# Side-chain changes in a minibinder against the response regulator inhibitor for the tor operon

The site on the response regulator inhibitor for the tor operon, a protein from Enterobacterales, poses a mixed chemical problem. A short helix exposes a tyrosine and several small nonpolar side chains, with lysines and an arginine around them. A binder has to cover the nonpolar surface while accommodating the positive charges beside it. All structures and binding outcomes described here are computational predictions, not measurements.

Target sequence: MKNQLIQNDQASRLVDMKFMCAQSGLSKAYFYKLVAAGLLPKPIKFGRASRWPYSDYQGLVAKLEANRTSVADQTD

Starting sequence of the 84-residue binder: SYSPNDIFLRALDILAEDDEDAVEVVETIINALRRRLRRRGKMSKEIQEKFEKLIKLIKEAKENPDLKDEVMELIAELMILVRQ

Structure prediction before any mutation:
């Protein structure tokens, strides 16, 4: 049996820019800057509509969390 | 003194602002950046094609504000290419 594992990425929840902005409190420009930086993948296009798998947004949050410095309590 | 990356970032900010002349200002900025990159020998065929697509989309966006997000997306893609 040679089944390709065709992931059901289409069954993944898709989100748009409005969702990501609302969820994070960050601007549209900020997210496109993250696309340019390679931290957020470019969107999937449905005609003119742009969507990201929710896992891309979650992965972005994980990347940003991993990039923050270690515990940054600076003591005098 | 302004790097290509800084210019692209400014274009994204201008498009995200709700100013009535945003698309015209960005067209001016993008055309100037294209000339600068050509002058510096940084205009690969792929980058040139992406700039042509971007400039065409900007002109369409003057008549169709729904295209502003697509303009921003294409700017982000072009930033990736130019940075390489």
């Amino acid at each position: 049996m040679k089944n390709q594992l065709i992931q059901n990425d289409q069954a993944s929840r898709l989100v748009d820019m409005k969702f990501m902005c609302a969820q994070s409190g960050l601007s549209k420009a900020y997210f496109y800057k993250l696309v340019a930086a390679g931290l957020l993948p470019k969107p999937i296009k449905f005609g003119r509509a742009s969507r990201w798998p929710y896992s891309d947004y979650q992965g972005l949050v994980a990347k940003l969390e991993a990039n923050r410095t270690s515990v940054a309590d600076q003591t005098d | 003194s302004y790097s290509p990356n800084d210019i692209f970032l400014r274009a994204l900010d201008i498009l995200a602002e709700d100013d009535e002349d945003a698309v015209e200002v960005v067209e001016t900025i993008i055309n100037a950046l294209r000339r600068r990159l050509r002058r510096r020998g940084k205009m690969s065929k792929e980058i040139q094609e992406k700039f042509e697509k971007l400039i065409k989309l900007i002109k369409e966006a003057k008549e169709n504000p729904d295209l502003k997000d697509e303009v921003m997306e294409l700017i982000a893609e072009l930033m990736i290419l130019v940075r390489q």

The starting design meets the target through binder helices 1 and 4, which lie against the target helix running through K28, A29, Y32, K33, V35 and A36. Helix 4 also reaches target K45, R48 and S50. Each step is made on, and compared with, the best design so far, called the parent sequence.

## 1. R10->M

Introducing R10->M into the binder is predicted to lower its affinity for the target sharply. R10, in helix 1, has no stable contact with the target, yet the methionine variant cannot be placed on the target with confidence. The contacts do not explain the loss, although the arginine may support the binder's own fold. R10 stays.

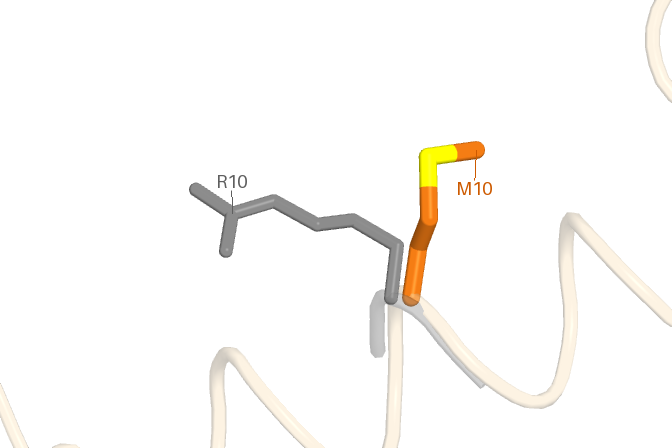
Close-up of R10->M, with no target residue near enough to be drawn; close-ups show the old side chain in gray, the new one in orange and any target residues in blue. Only one of the repeated predictions is pictured each time, with dashes for its possible hydrogen bonds; a bond that most other predictions lack is treated as absent in the text.

## 2. L12->R

The L12->R variant is expected to bind the target much less avidly than the parent sequence. L12, in helix 1, rests against target Y32 and K33, whereas the arginine variant has no reliable bound arrangement. Leucine suits an aromatic ring and the hydrocarbon stem of a lysine. Arginine would bring a positive charge into that contact, close to the charge of K33, which plausibly accounts for the loss. The leucine is retained.

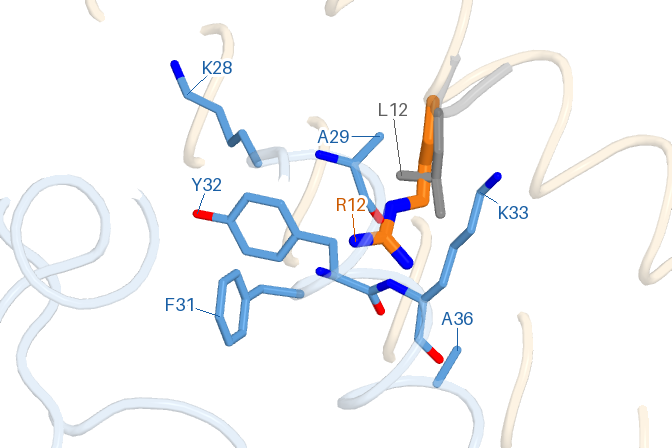
L12->R laid onto the earlier design's pose, with target K28, A29, F31, Y32, K33 and A36.

## 3. L9->I, D19->K and E73->L

With L9->I, D19->K and E73->L together, the prediction is for better binding. In helix 1, I9 leans on target K33 as L9 did, and loop position 19 makes no lasting target contact as either aspartate or lysine.

The contacts change most at position 73 in helix 4. The glutamate lies against target Y32, hydrogen-bonds to Y32 and S50, and forms a salt bridge with K45. Leucine gives up the polar interactions and nestles against Y32 and P43. Burying a carboxylate costs hydration energy, so a nonpolar side chain may suit this spot better, but the gain cannot be assigned to any single change. All three are carried forward.

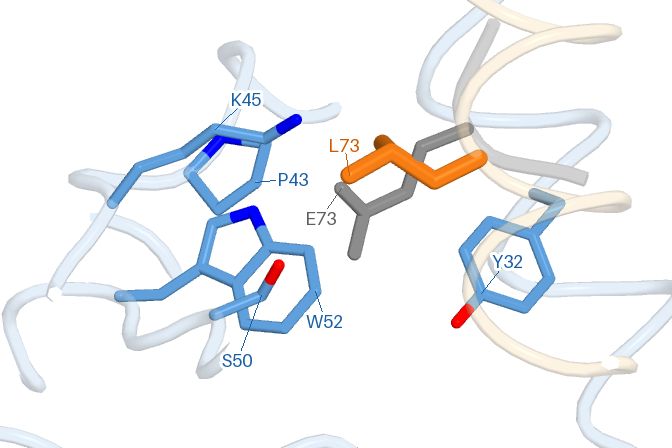
E73->L with target Y32, P43, K45, S50 and W52.

## 4. E70->K

Introducing E70->K is expected to weaken binding greatly. E70, in helix 4, only grazes target R48, and with lysine the complex is no longer confidently modelled. The charge reversal puts a positive side chain near the arginine, so repulsion is a reasonable inference. Charges act over a distance and can matter even where direct contact is marginal. The change is dropped.

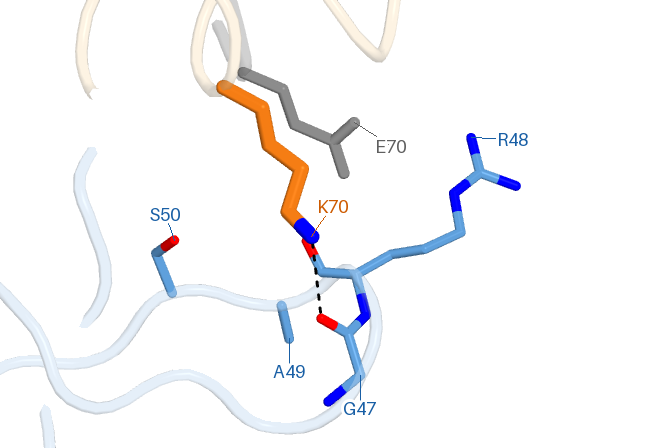
E70->K with target G47, R48, A49 and S50.

## 5. L57->V

The L57->V variant is predicted to bind more avidly than the parent sequence. Position 57, in helix 3, has no persistent target contact with either side chain. Elsewhere, binder I9 loses its close contact with target K33. The smaller, branched valine may alter how the binder's helices settle together, but the contacts offer no direct explanation for the gain. V57 joins the parent sequence.

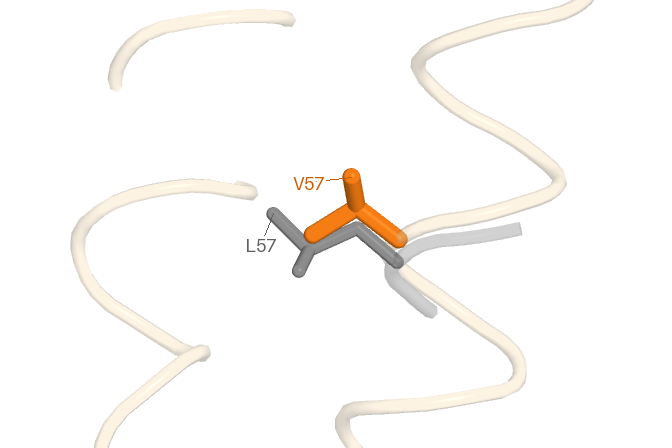
L57->V, with no target residue close enough to be drawn.

## 6. R40->E

For R40->E, predicted binding is about the same. Neither arginine nor glutamate at this helix 2 position engages the target. Although the site is rich in positive charge, making the binder more negative here brings no evident benefit, presumably because the new charge has no partner. R40 remains.

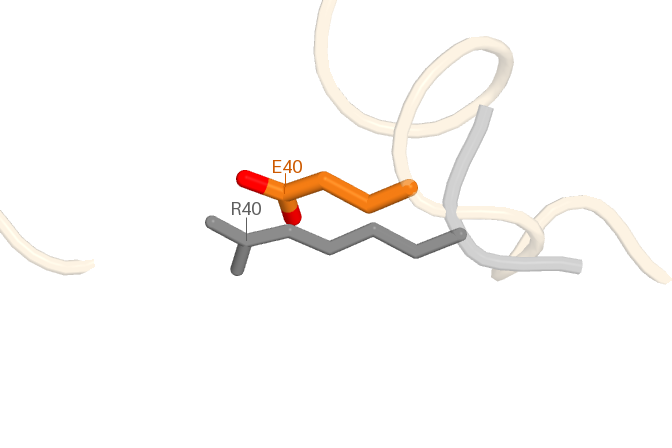
R40->E, with no target residue within drawing range.

## 7. A16->G

Introducing A16->G raises the binder's predicted affinity. A16, in helix 1, sits against target A29, and glycine only brushes it. Removing the methyl group may let the helices approach more comfortably. This is a tentative reading, since glycine usually destabilizes a helix and the position itself loses contact. G16 is carried forward.

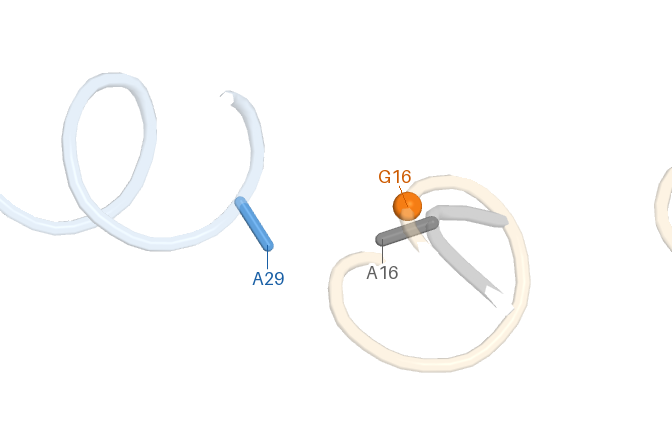
A16->G with target A29.

## 8. D69->P

The D69->P variant is predicted to bind far less avidly than the parent sequence. D69, in helix 4, lies along target K28 and forms a salt bridge with it. Proline loses both interactions and instead makes a backbone hydrogen bond to target Y32. That bond appears to be a poor exchange for the charge pair, and the rigid ring may also distort the local backbone. The aspartate is kept.

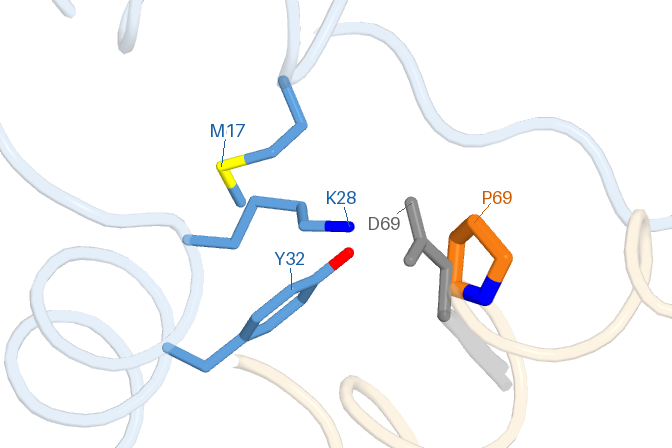
D69->P with target M17, K28 and Y32.

## 9. L12->F

With L12->F, the binder is predicted to bind less well. Phenylalanine preserves leucine's contacts with target Y32 and K33 and extends to A36, but binder M72 loses its contact with target A29. The larger ring probably disturbs the neighbouring packing. Together with step 2, this suggests that position 12 needs both nonpolar character and a moderate size. L12 stays.

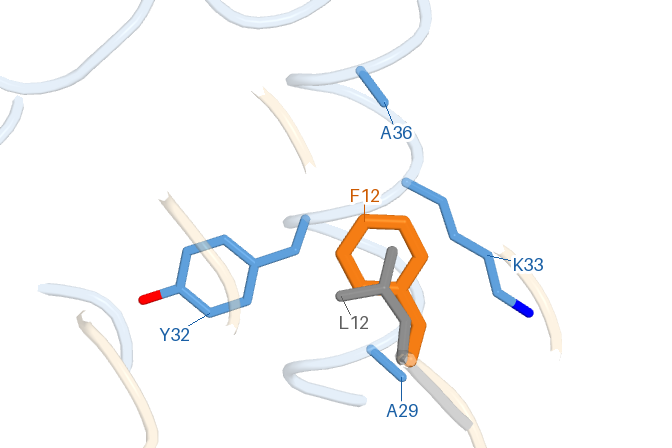
L12->F with target A29, Y32, K33 and A36.

## 10. E52->D

Introducing E52->D leaves predicted affinity essentially unchanged. The change shortens an acidic side chain in helix 3 while preserving its charge, and neither residue holds a contact with the target. The parent sequence keeps E52.

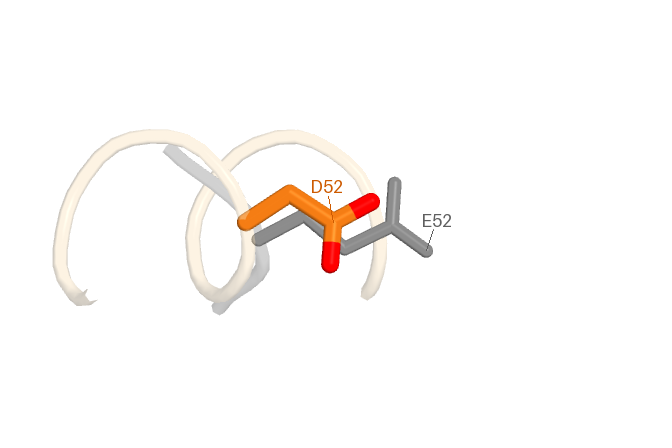
E52->D, with no target residue near enough to appear.

## 11. A76->S

The A76->S variant is expected to bind about as well as the parent sequence. A76, in helix 4, fits against target V35 and A36. Serine maintains that fit and adds a hydrogen bond to the backbone of target Y32. The new bond may merely repay the cost of taking a hydroxyl group out of water. The alanine is retained.

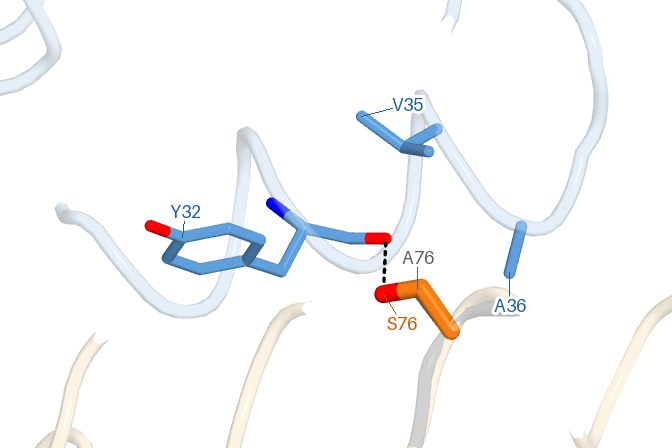
A76->S with target Y32, V35 and A36.

## 12. A76->D

For A76->D, the prediction is much poorer binding. In place of alanine's close fit against target V35 and A36, the aspartate variant yields no dependable model of the complex. Since serine is tolerated, polarity alone is unlikely to be the cause. Aspartate is both larger and charged, and probably cannot be buried against this nonpolar patch. A76 again stays.

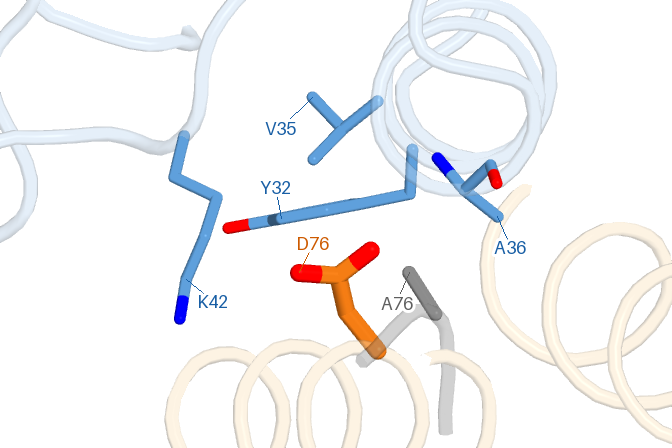
A76->D with target Y32, V35, A36 and K42.

## 13. D13->N

Introducing D13->N lowers the binder's predicted affinity. D13, in helix 1, forms a salt bridge with target K33, which asparagine replaces with a hydrogen bond. The two side chains are nearly identical in size and shape, so the comparison points to the negative charge as the useful feature. The change is not adopted.

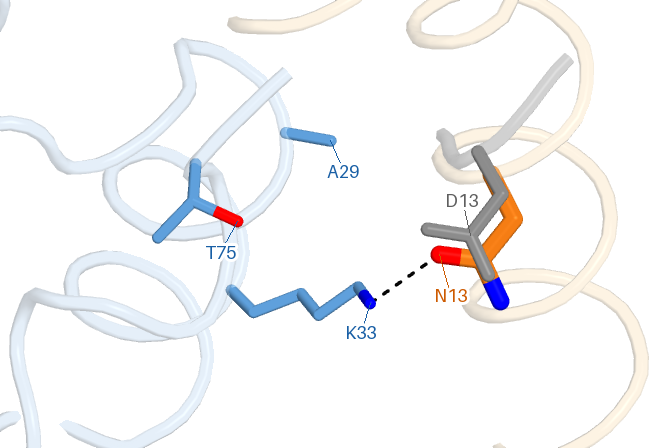
D13->N with target A29, K33 and T75.

## 14. D69->Y, E77->R and I80->V

The variant combining D69->Y, E77->R and I80->V is predicted to bind much less avidly than the parent sequence. All three positions lie in helix 4, where D69 pairs with target K28, E77 rests on K42 and I80 covers A36. No trustworthy bound arrangement emerges for the variant.

Tyrosine removes a charge pair, arginine brings like charges together, and valine shortens a nonpolar side chain. Any of these could contribute, and their effects are not separated, though step 8 also fares badly without D69. None is carried forward.

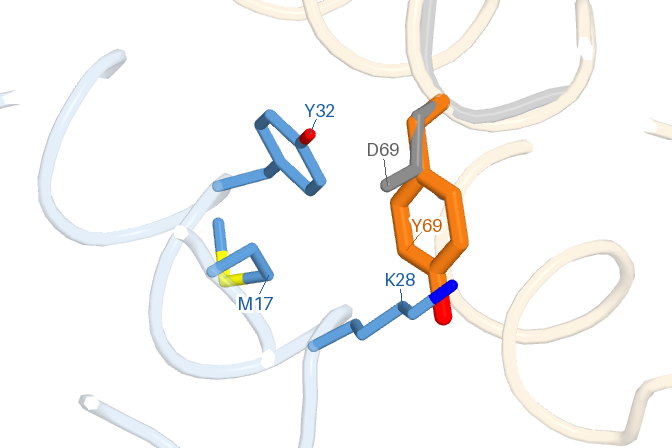
D69->Y laid onto the earlier design's pose, with target M17, K28 and Y32.

## 15. K45->P

With K45->P in the binder, predicted binding is about the same. This helix 3 residue, distinct from the target's K45, has no regular target contact before or after the change. Proline often disrupts helices, but its position early in this one may make it easier to accommodate. The lysine remains.

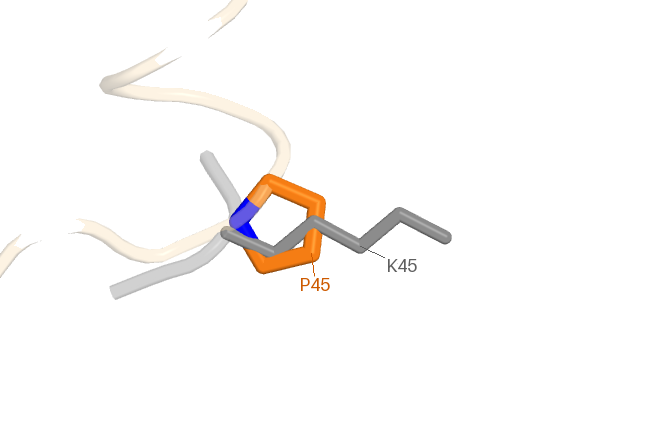
Binder K45->P, with no target residue close enough to be shown.

## 16. I9->A, D13->G and E77->D

Introducing I9->A, D13->G and E77->D together is predicted to lower affinity. Position 9 only skims target K33 as either isoleucine or alanine. G13 loses the salt bridge to K33 and makes just a glancing contact with target A29. In helix 4, D77 forms a salt bridge with target K42, which E77 simply rests against.

The new charge pair is not enough to hold the variant level. Loss of D13 is a plausible cause, in line with step 13, but it is not isolated here. The parent sequence is unchanged.

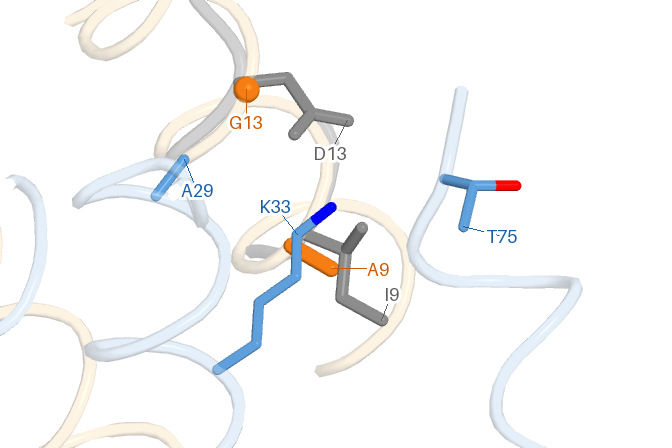
D13->G and I9->A with target A29, K33 and T75.

## The resulting design

The best design is the one reached in step 7, carrying L9->I, A16->G, D19->K, L57->V and E73->L. It is predicted to bind far better than the starting design, and its interface is modelled with confidence.

Final sequence: SYSPNDIFIRALDILGEDKEDAVEVVETIINALRRRLRRRGKMSKEIQEKFEKLIKVIKEAKENPDLKDEVMLLIAELMILVRQ

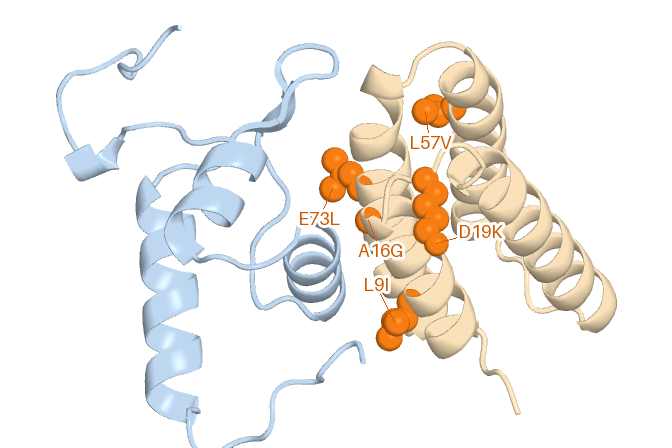
The whole final complex, with the target in pale blue, the binder in pale orange and side chains that differ from the start as orange spheres.

## What the predictions favor against this target

The predictions favor a closely fitted nonpolar centre. Binder L12 and M72 meet target Y32 and its neighbours, while L73, gained alongside two other changes, lies against Y32, P43 and K45. Binder A76, M79 and I80 cover target A36, whose backbone accepts a hydrogen bond from binder R83. Position 12 does best with leucine among the residues tried, position 76 takes a small uncharged side chain, and position 16 prefers glycine to alanine.

Around this centre, the predictions favor acidic side chains facing the target's positive charges. In the final model, binder D13 pairs with target K33, D69 with K28, E70 with K45 and E60 with R48. Binder E77 lies against target K42, and L67 and E70 against R48. The evidence from single changes is strongest for D13, D69 and E70, while the contributions of M72, M79, R83, L67 and E60 are inferred from contacts alone.

The changes to avoid are positive charge at binder positions 12 and 70, an aromatic ring at 12, aspartate at 76, and loss of the acid at 13 or 69. Away from the interface, positions 40, 45 and 52 tolerate the changes tried, but the predictions favor keeping R10 and V57, so a residue that does not touch the target cannot be assumed free to vary.